# Fitting a minibinder to the loops of cerato-platanin

The surface covered by this 90-residue minibinder consisted mostly of loops on cerato-platanin, from Ceratocystis fimbriata f. sp. platani. It offered a tryptophan and several other nonpolar side chains for packing, interspersed with aspartates, arginines and serines.

Target sequence: VSISYDPIYAADLSMGSVACSNGDHGLMAQYPTLGEVPGFPNVGGIPDIAGWDSPSCGTCWKVTIPNGNSIFIRGVDSGRGGFNVNPTAFTKLVGSTEAGRVDNVNYVQVDLSNCINGAN

Starting binder: QVQRISVEGPVAALRANPGEEQPVPARFQDPDDPERFRPARDPRARLTGDTVRISARDADGVPRYVEIPLAELEAADAEGRPLELEAVPQ

Predicted structure:
Amino acid sequence: VSISYDPIYAADLSMGSVACSNGDHGLMAQYPTLGEVPGFPNVGGIPDIAGWDSPSCGTCWKVTIPNGNSIFIRGVDSGRGGFNVNPTAFTKLVGSTEAGRVDNVNYVQVDLSNCINGAN
Amino acid sequence: QVQRISVEGPVAALRANPGEEQPVPARFQDPDDPERFRPARDPRARLTGDTVRISARDADGVPRYVEIPLAELEAADAEGRPLELEAVPQ
């Protein structure tokens, strides 16, 4: 898959705007905005969230790009077949935003503590 | 001045709660990059009769809406695909 970034995944974005909004697996009742999600700014859309109320909402993923760098991303939105993350997380992983997108990204689900405890 | 909006979401919640606003995942297509879809701000849907009104703010904060028959949203949901529409400024 690929990873890209979008500045819209900012602290003030309402959780109601993303796939993990309401429903049984939604995050909106606990975290009204993205900035309140434990693990922010390392959040975004992930491949395993196919749409609204996915069982994968709030899960944590280790994302590794071809040069071996990795980051932990907490899923809050559909990634439309890839990762689409806060620009701060993208810059930490890739080194800049100049590329816009990095292809051939590997990913694996990991324990949530990796996203919450600031291991990035 | 229309913008393309891609919507998927809660047909069951709309049917169960007519007249009530529901959050709905929605994305506006970036006019400068047609392959890029950005989350809409405050996207809401409401079913009144057989018509769903979808409203959201685009990336510039401009409120936009579109109204469609519920049947169109149901058809897209049954196929597992997002429904792509053209939202007009309010």

All structures and binding effects described here were predicted by a model, and none was measured experimentally.

Initially, binder P10 and P25 lay against target W52, and binder P39 against target I8 and Y9. Binder R27 paired with target D77, and binder R36 and R38 with target D6. Each mutant was made from, and compared with, the best design so far, called the parent. Swaps always refer to the binder.

## 1. S6G, V7N, R27M

The strand swaps S6G, V7N and R27M were predicted to be damaging. Binder S6 had only grazed target R80 and V7 had no steady partner, but R27 had bonded to target D77 and the backbone of S78. The mutant could not be placed reliably, so the loss of that salt bridge is only a plausible cause.

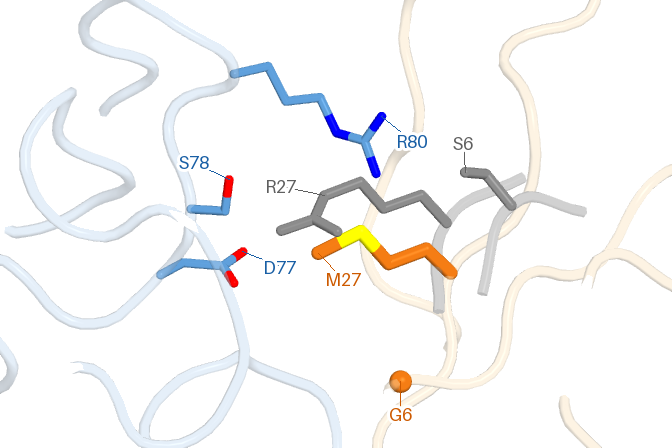
R27M and S6G near target D77, S78 and R80, with old side chains gray, new ones orange and target residues blue. In every panel, a dashed line is a polar contact in that particular model; the description keeps to bonds found in a majority of the models.

## 2. Q22T, A40V, P82D

Together, the loop swaps Q22T, A40V and P82D were predicted to be neutral, and the parent stayed. Binder Q22 and P82 had brushed target N22 and R80, respectively. A40 had bonded to target S17 through its backbone, which valine could also do, though the mutant's placement was uncertain.

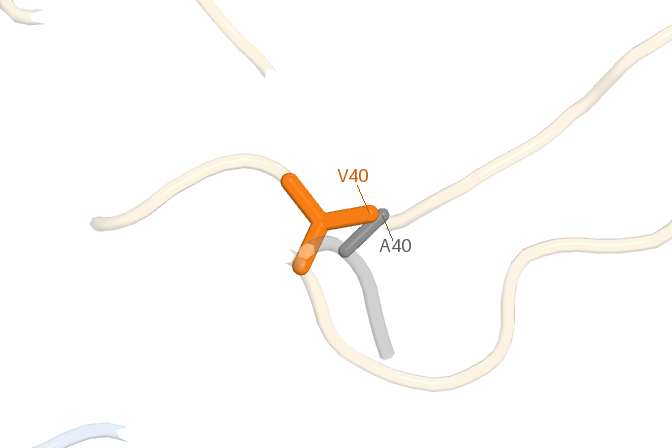
A40V, with no target residue close enough to draw.

## 3. S6W, R38Y, A40T

The mutant carrying S6W, R38Y and A40T came out behind in the prediction. Binder R38, on a strand, had formed a salt bridge with target D6 that tyrosine cannot reproduce. Without a dependable pose, added bulk near target R80 or S17 remained a possible cause too.

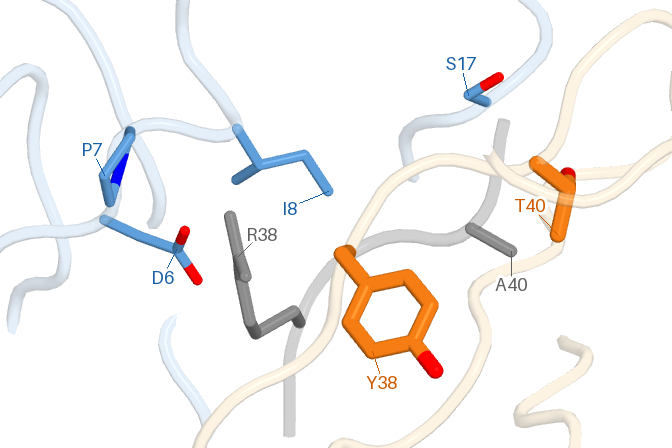
R38Y and A40T with target D6, P7, I8 and S17.

## 4. I5L, G9A, S55R

With I5L, G9A and S55R, the predicted effect was slightly positive, and this mutant became the parent. Strand positions 5 and 55 made no steady target contact before or after, while loop residue A9 skimmed target W52 as glycine had. Binder E8 and R27 gained hydrogen bonds to target S78, suggesting a small indirect benefit.

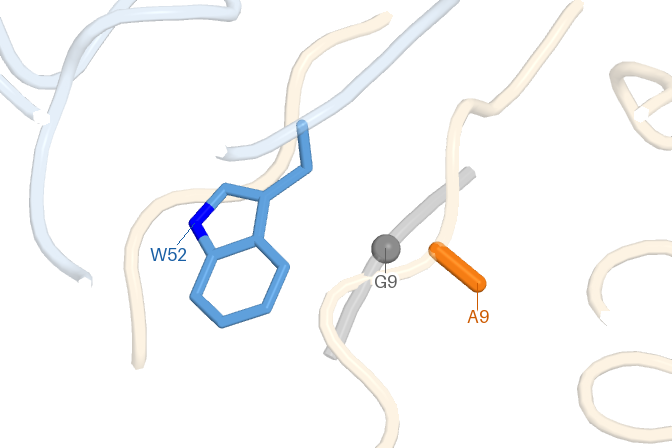
G9A beside target W52.

## 5. F37Q

The strand swap F37Q was predicted to be tolerated, with no real gain, and was not kept. Phenylalanine had packed against target R80, whereas glutamine hydrogen-bonded to it. Binder E8 gained a salt bridge to that arginine, among other new polar contacts, while binder D42 lost its backbone bond to target S17. The exchanges may have roughly cancelled.

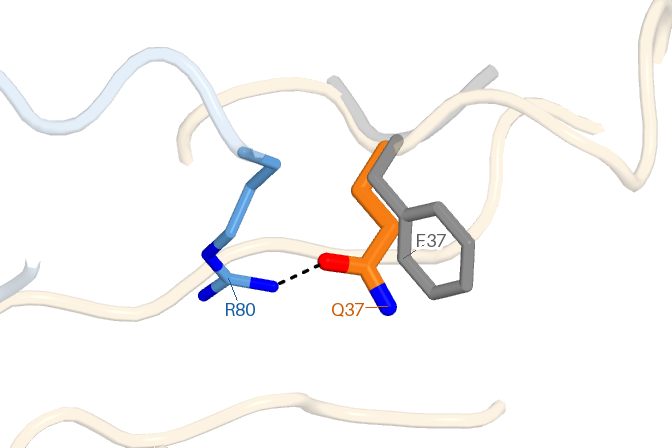
F37Q beside target R80.

## 6. P10Y, F37E, E84Y

Combining P10Y, F37E and E84Y made the design less likely to bind, by the model. The swaps replaced the loop proline on target W52 and two strand partners of target R80, the F37 ring and the E84 carboxylate. No convincing pose emerged to show whether the new glutamate could compensate.

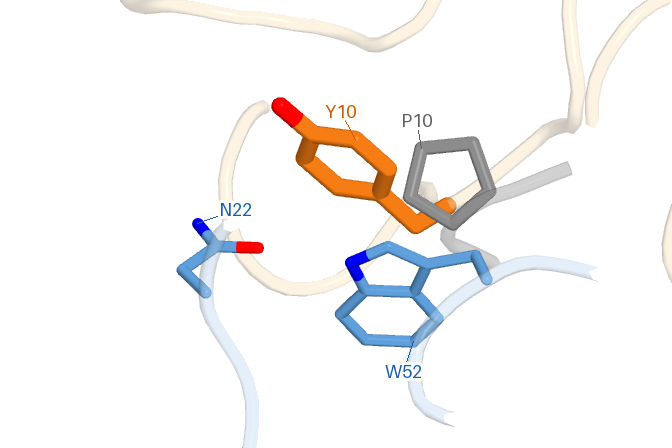
P10Y with target N22 and W52.

## 7. A26V, R27K, D77E

A26V, R27K and D77E were together predicted to be strongly advantageous and were carried forward. Binder positions 26, on a strand, and 77, on a helix, had no steady target contact in either form. K27 kept the salt bridge to target D77 and a hydrogen bond to S78, but gave up arginine's bond to the S78 backbone and its packing against target R80.

A smaller cation may sit more comfortably beside that positive target residue, and valine generally favors strands. Neither explanation was tested alone.

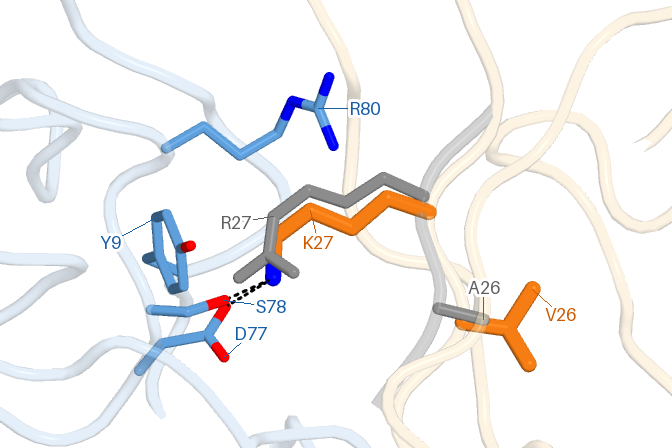
R27K and A26V with target Y9, D77, S78 and R80.

## 8. A9Y, P25W, R38T

The predicted effect of A9Y, P25W and R38T was strongly negative. Binder P25 had nestled against target V18, A19 and W52, with binder A9 at the edge of that tryptophan. Large aromatics may not fit at these loop positions, and R38T also removed a charge paired with target D6. The model settled on no clear arrangement.

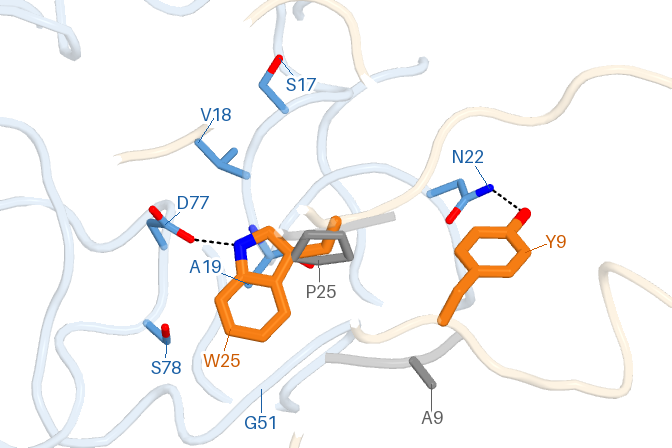
P25W and A9Y with target residues including V18, A19, N22 and G51.

## 9. E8A

On its own, the strand swap E8A was predicted to be deleterious. Glutamate had packed against target G51 and hydrogen-bonded to S78, whereas alanine merely grazed target W52. Binder S6 also lost its bond to target R80. Glutamate's contacts apparently outweighed any repulsion from nearby target D77.

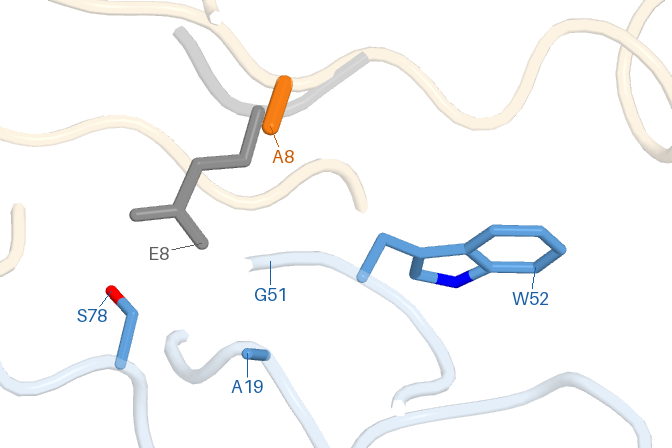
E8A with target A19, G51, W52 and S78.

## 10. R46E

R46E came out behind the parent in the prediction. Neither residue at this strand position steadily touched the target. Elsewhere, binder E8 traded packing on target G51 for bonds to W52 and R80, and binder P23 left target M28. These indirect changes did not clearly explain the result.

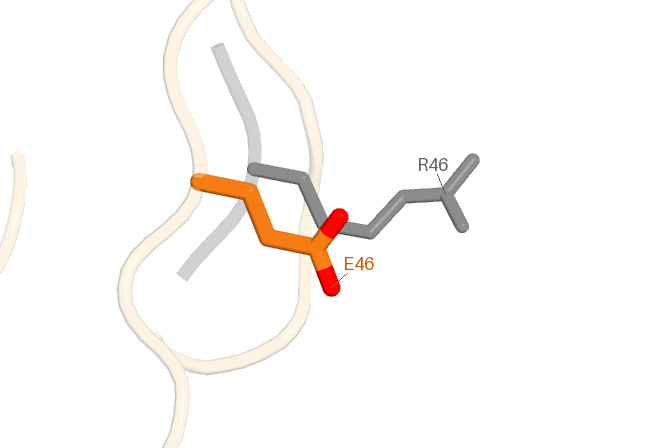
R46E, with no target residue near enough to show.

## 11. Q22N, R36M, F37E

With Q22N, R36M and F37E, the binder was far less likely to bind, by the model. Position 22 lost only a glancing contact, but the loop swap R36M removed both a salt bridge to target D6 and a hydrogen bond to the backbone of target Y5. Binder E37 did pair with target R80, evidently without offsetting the combined cost.

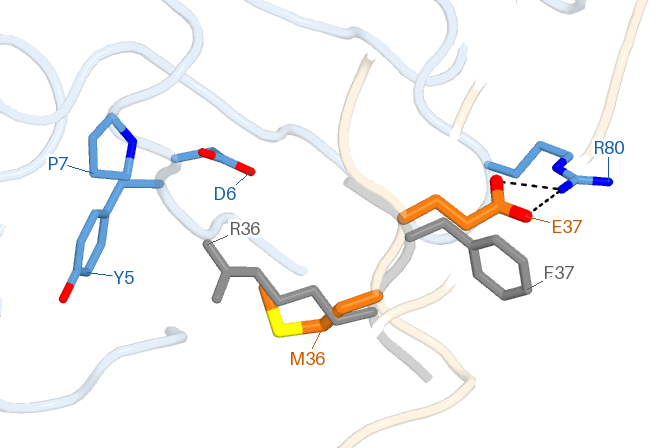
F37E and R36M with target Y5, D6, P7 and R80.

## 12. P10V, K27S, R41M

The combination of P10V, K27S and R41M was predicted to be severely damaging. Binder loop residues P10 and R41 had rested on target W52 and I8, respectively, and K27 had paired with target D77. Serine cannot supply that charge, a reasonable suspect, although the mutant had no trustworthy pose.

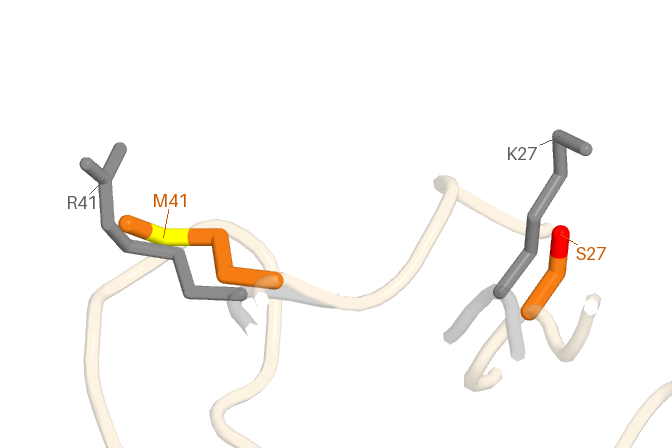
K27S and R41M, with the old binder laid onto the new pose and no target residue close enough to draw.

## 13. P10I, R41L, D42Y

The loop swaps P10I, R41L and D42Y came out far behind in the prediction. Binder I10 still packed against target W52, adding N22, and L41 still met target I8. Y42, however, only brushed target D12 and S17, losing the backbone bond to the latter. The whole binder shifted, so hydrophobic contact alone seemed insufficient to preserve the fit.

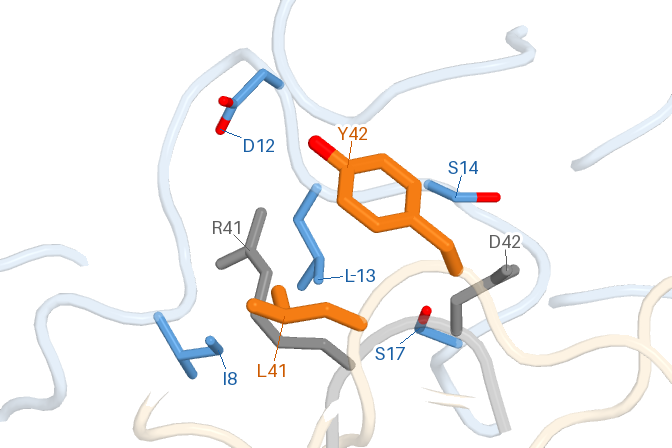
R41L and D42Y with target I8, D12, L13, S14 and S17.

## 14. R64Y

R64Y was predicted to be beneficial and joined the parent. Neither arginine nor tyrosine at this strand position made steady target contact, but binder D33 gained a salt bridge with target R101. Tyrosine may have helped by adjusting the binder's own structure.

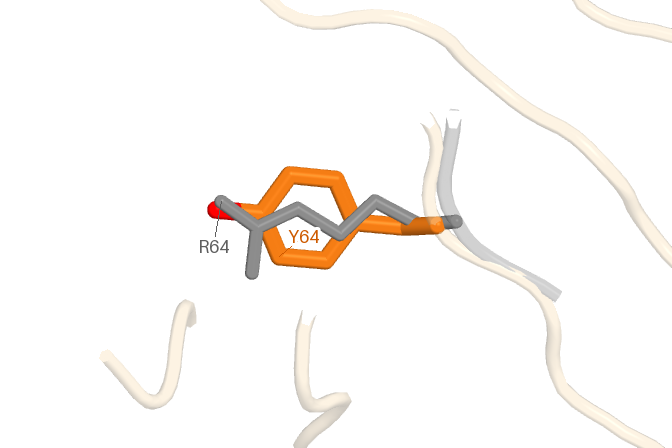
R64Y, with no target residue within drawing distance.

## 15. P10M, K27D, A40S

For P10M, K27D and A40S, the predicted effect was sharply negative. Binder A40 had scarcely met target S17, but P10 had lain on target W52 and K27 had engaged target D77, S78 and R80. An aspartate facing target D77 would probably be repelled, though the modelled complex was too uncertain to show this.

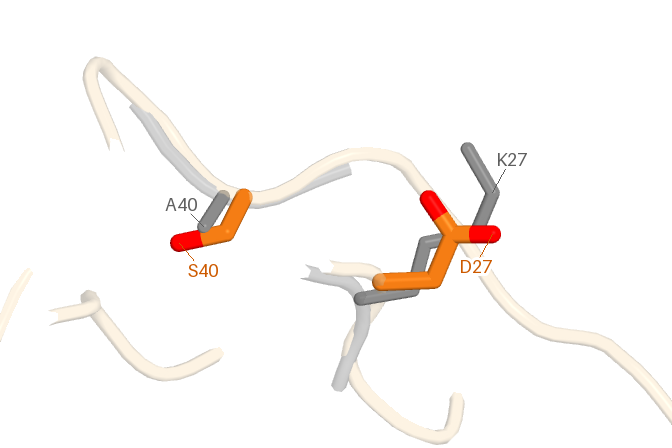
K27D and A40S, with the old binder overlaid on the new pose and no target residue near enough to show.

## 16. S6E, E8I, R41Y

S6E, E8I and R41Y together were predicted to be deleterious. The new contacts looked reasonable: binder E6 paired with target R80, the isoleucine packed against target G51 and W52, and the tyrosine met target I8 and L13. The losses may have mattered more, including binder E8's hydrogen bond to target S78 and the salt bridges from binder R41 and D33 to target D12 and R101, respectively.

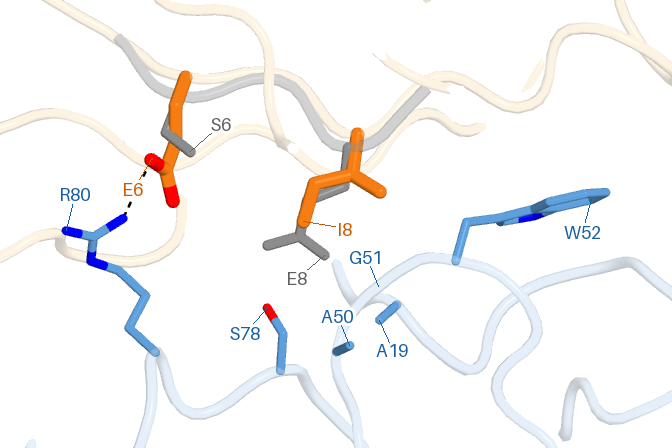
E8I and S6E with target A19, A50, G51, W52, S78 and R80.

## What this target wants from a binder

The best design was mutant 14, carrying I5L, G9A, A26V, R27K, S55R, R64Y and D77E. It came out far ahead of the start in the prediction, with moderate confidence in its interface.

Final binder: QVQRLSVEAPVAALRANPGEEQPVPVKFQDPDDPERFRPARDPRARLTGDTVRIRARDADGVPYYVEIPLAELEAAEAEGRPLELEAVPQ

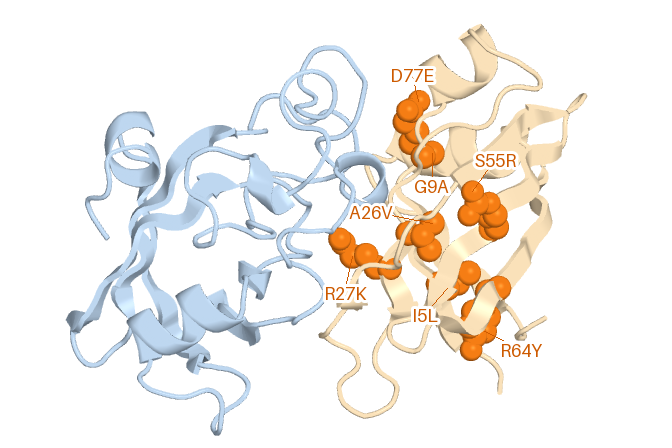
The final complex, with the target pale blue, the binder pale orange and side chains that differ from the start as orange spheres.

The predictions favored a positive side chain at binder position 27 facing target D77, with lysine in the best design. They also favored keeping arginines at 36 and 38 for target D6, and at 41 for target I8 and D12. Compact prolines at binder 10 and 25 suited target W52, while binder D42 offered its backbone to target S17. These preferences were inferred from combined swaps, and the packing by binder P23, P39 and P43 went untested.

Single swaps favored glutamate over alanine at binder position 8, beside target G51 and S78, and tyrosine over arginine at the noncontacting position 64. Either phenylalanine or glutamine served at 37, against target R80.

The predictions argued against removing or reversing the charges facing the target's aspartates, crowding target W52 with large rings, and trading established polar bonds for hydrophobic bulk.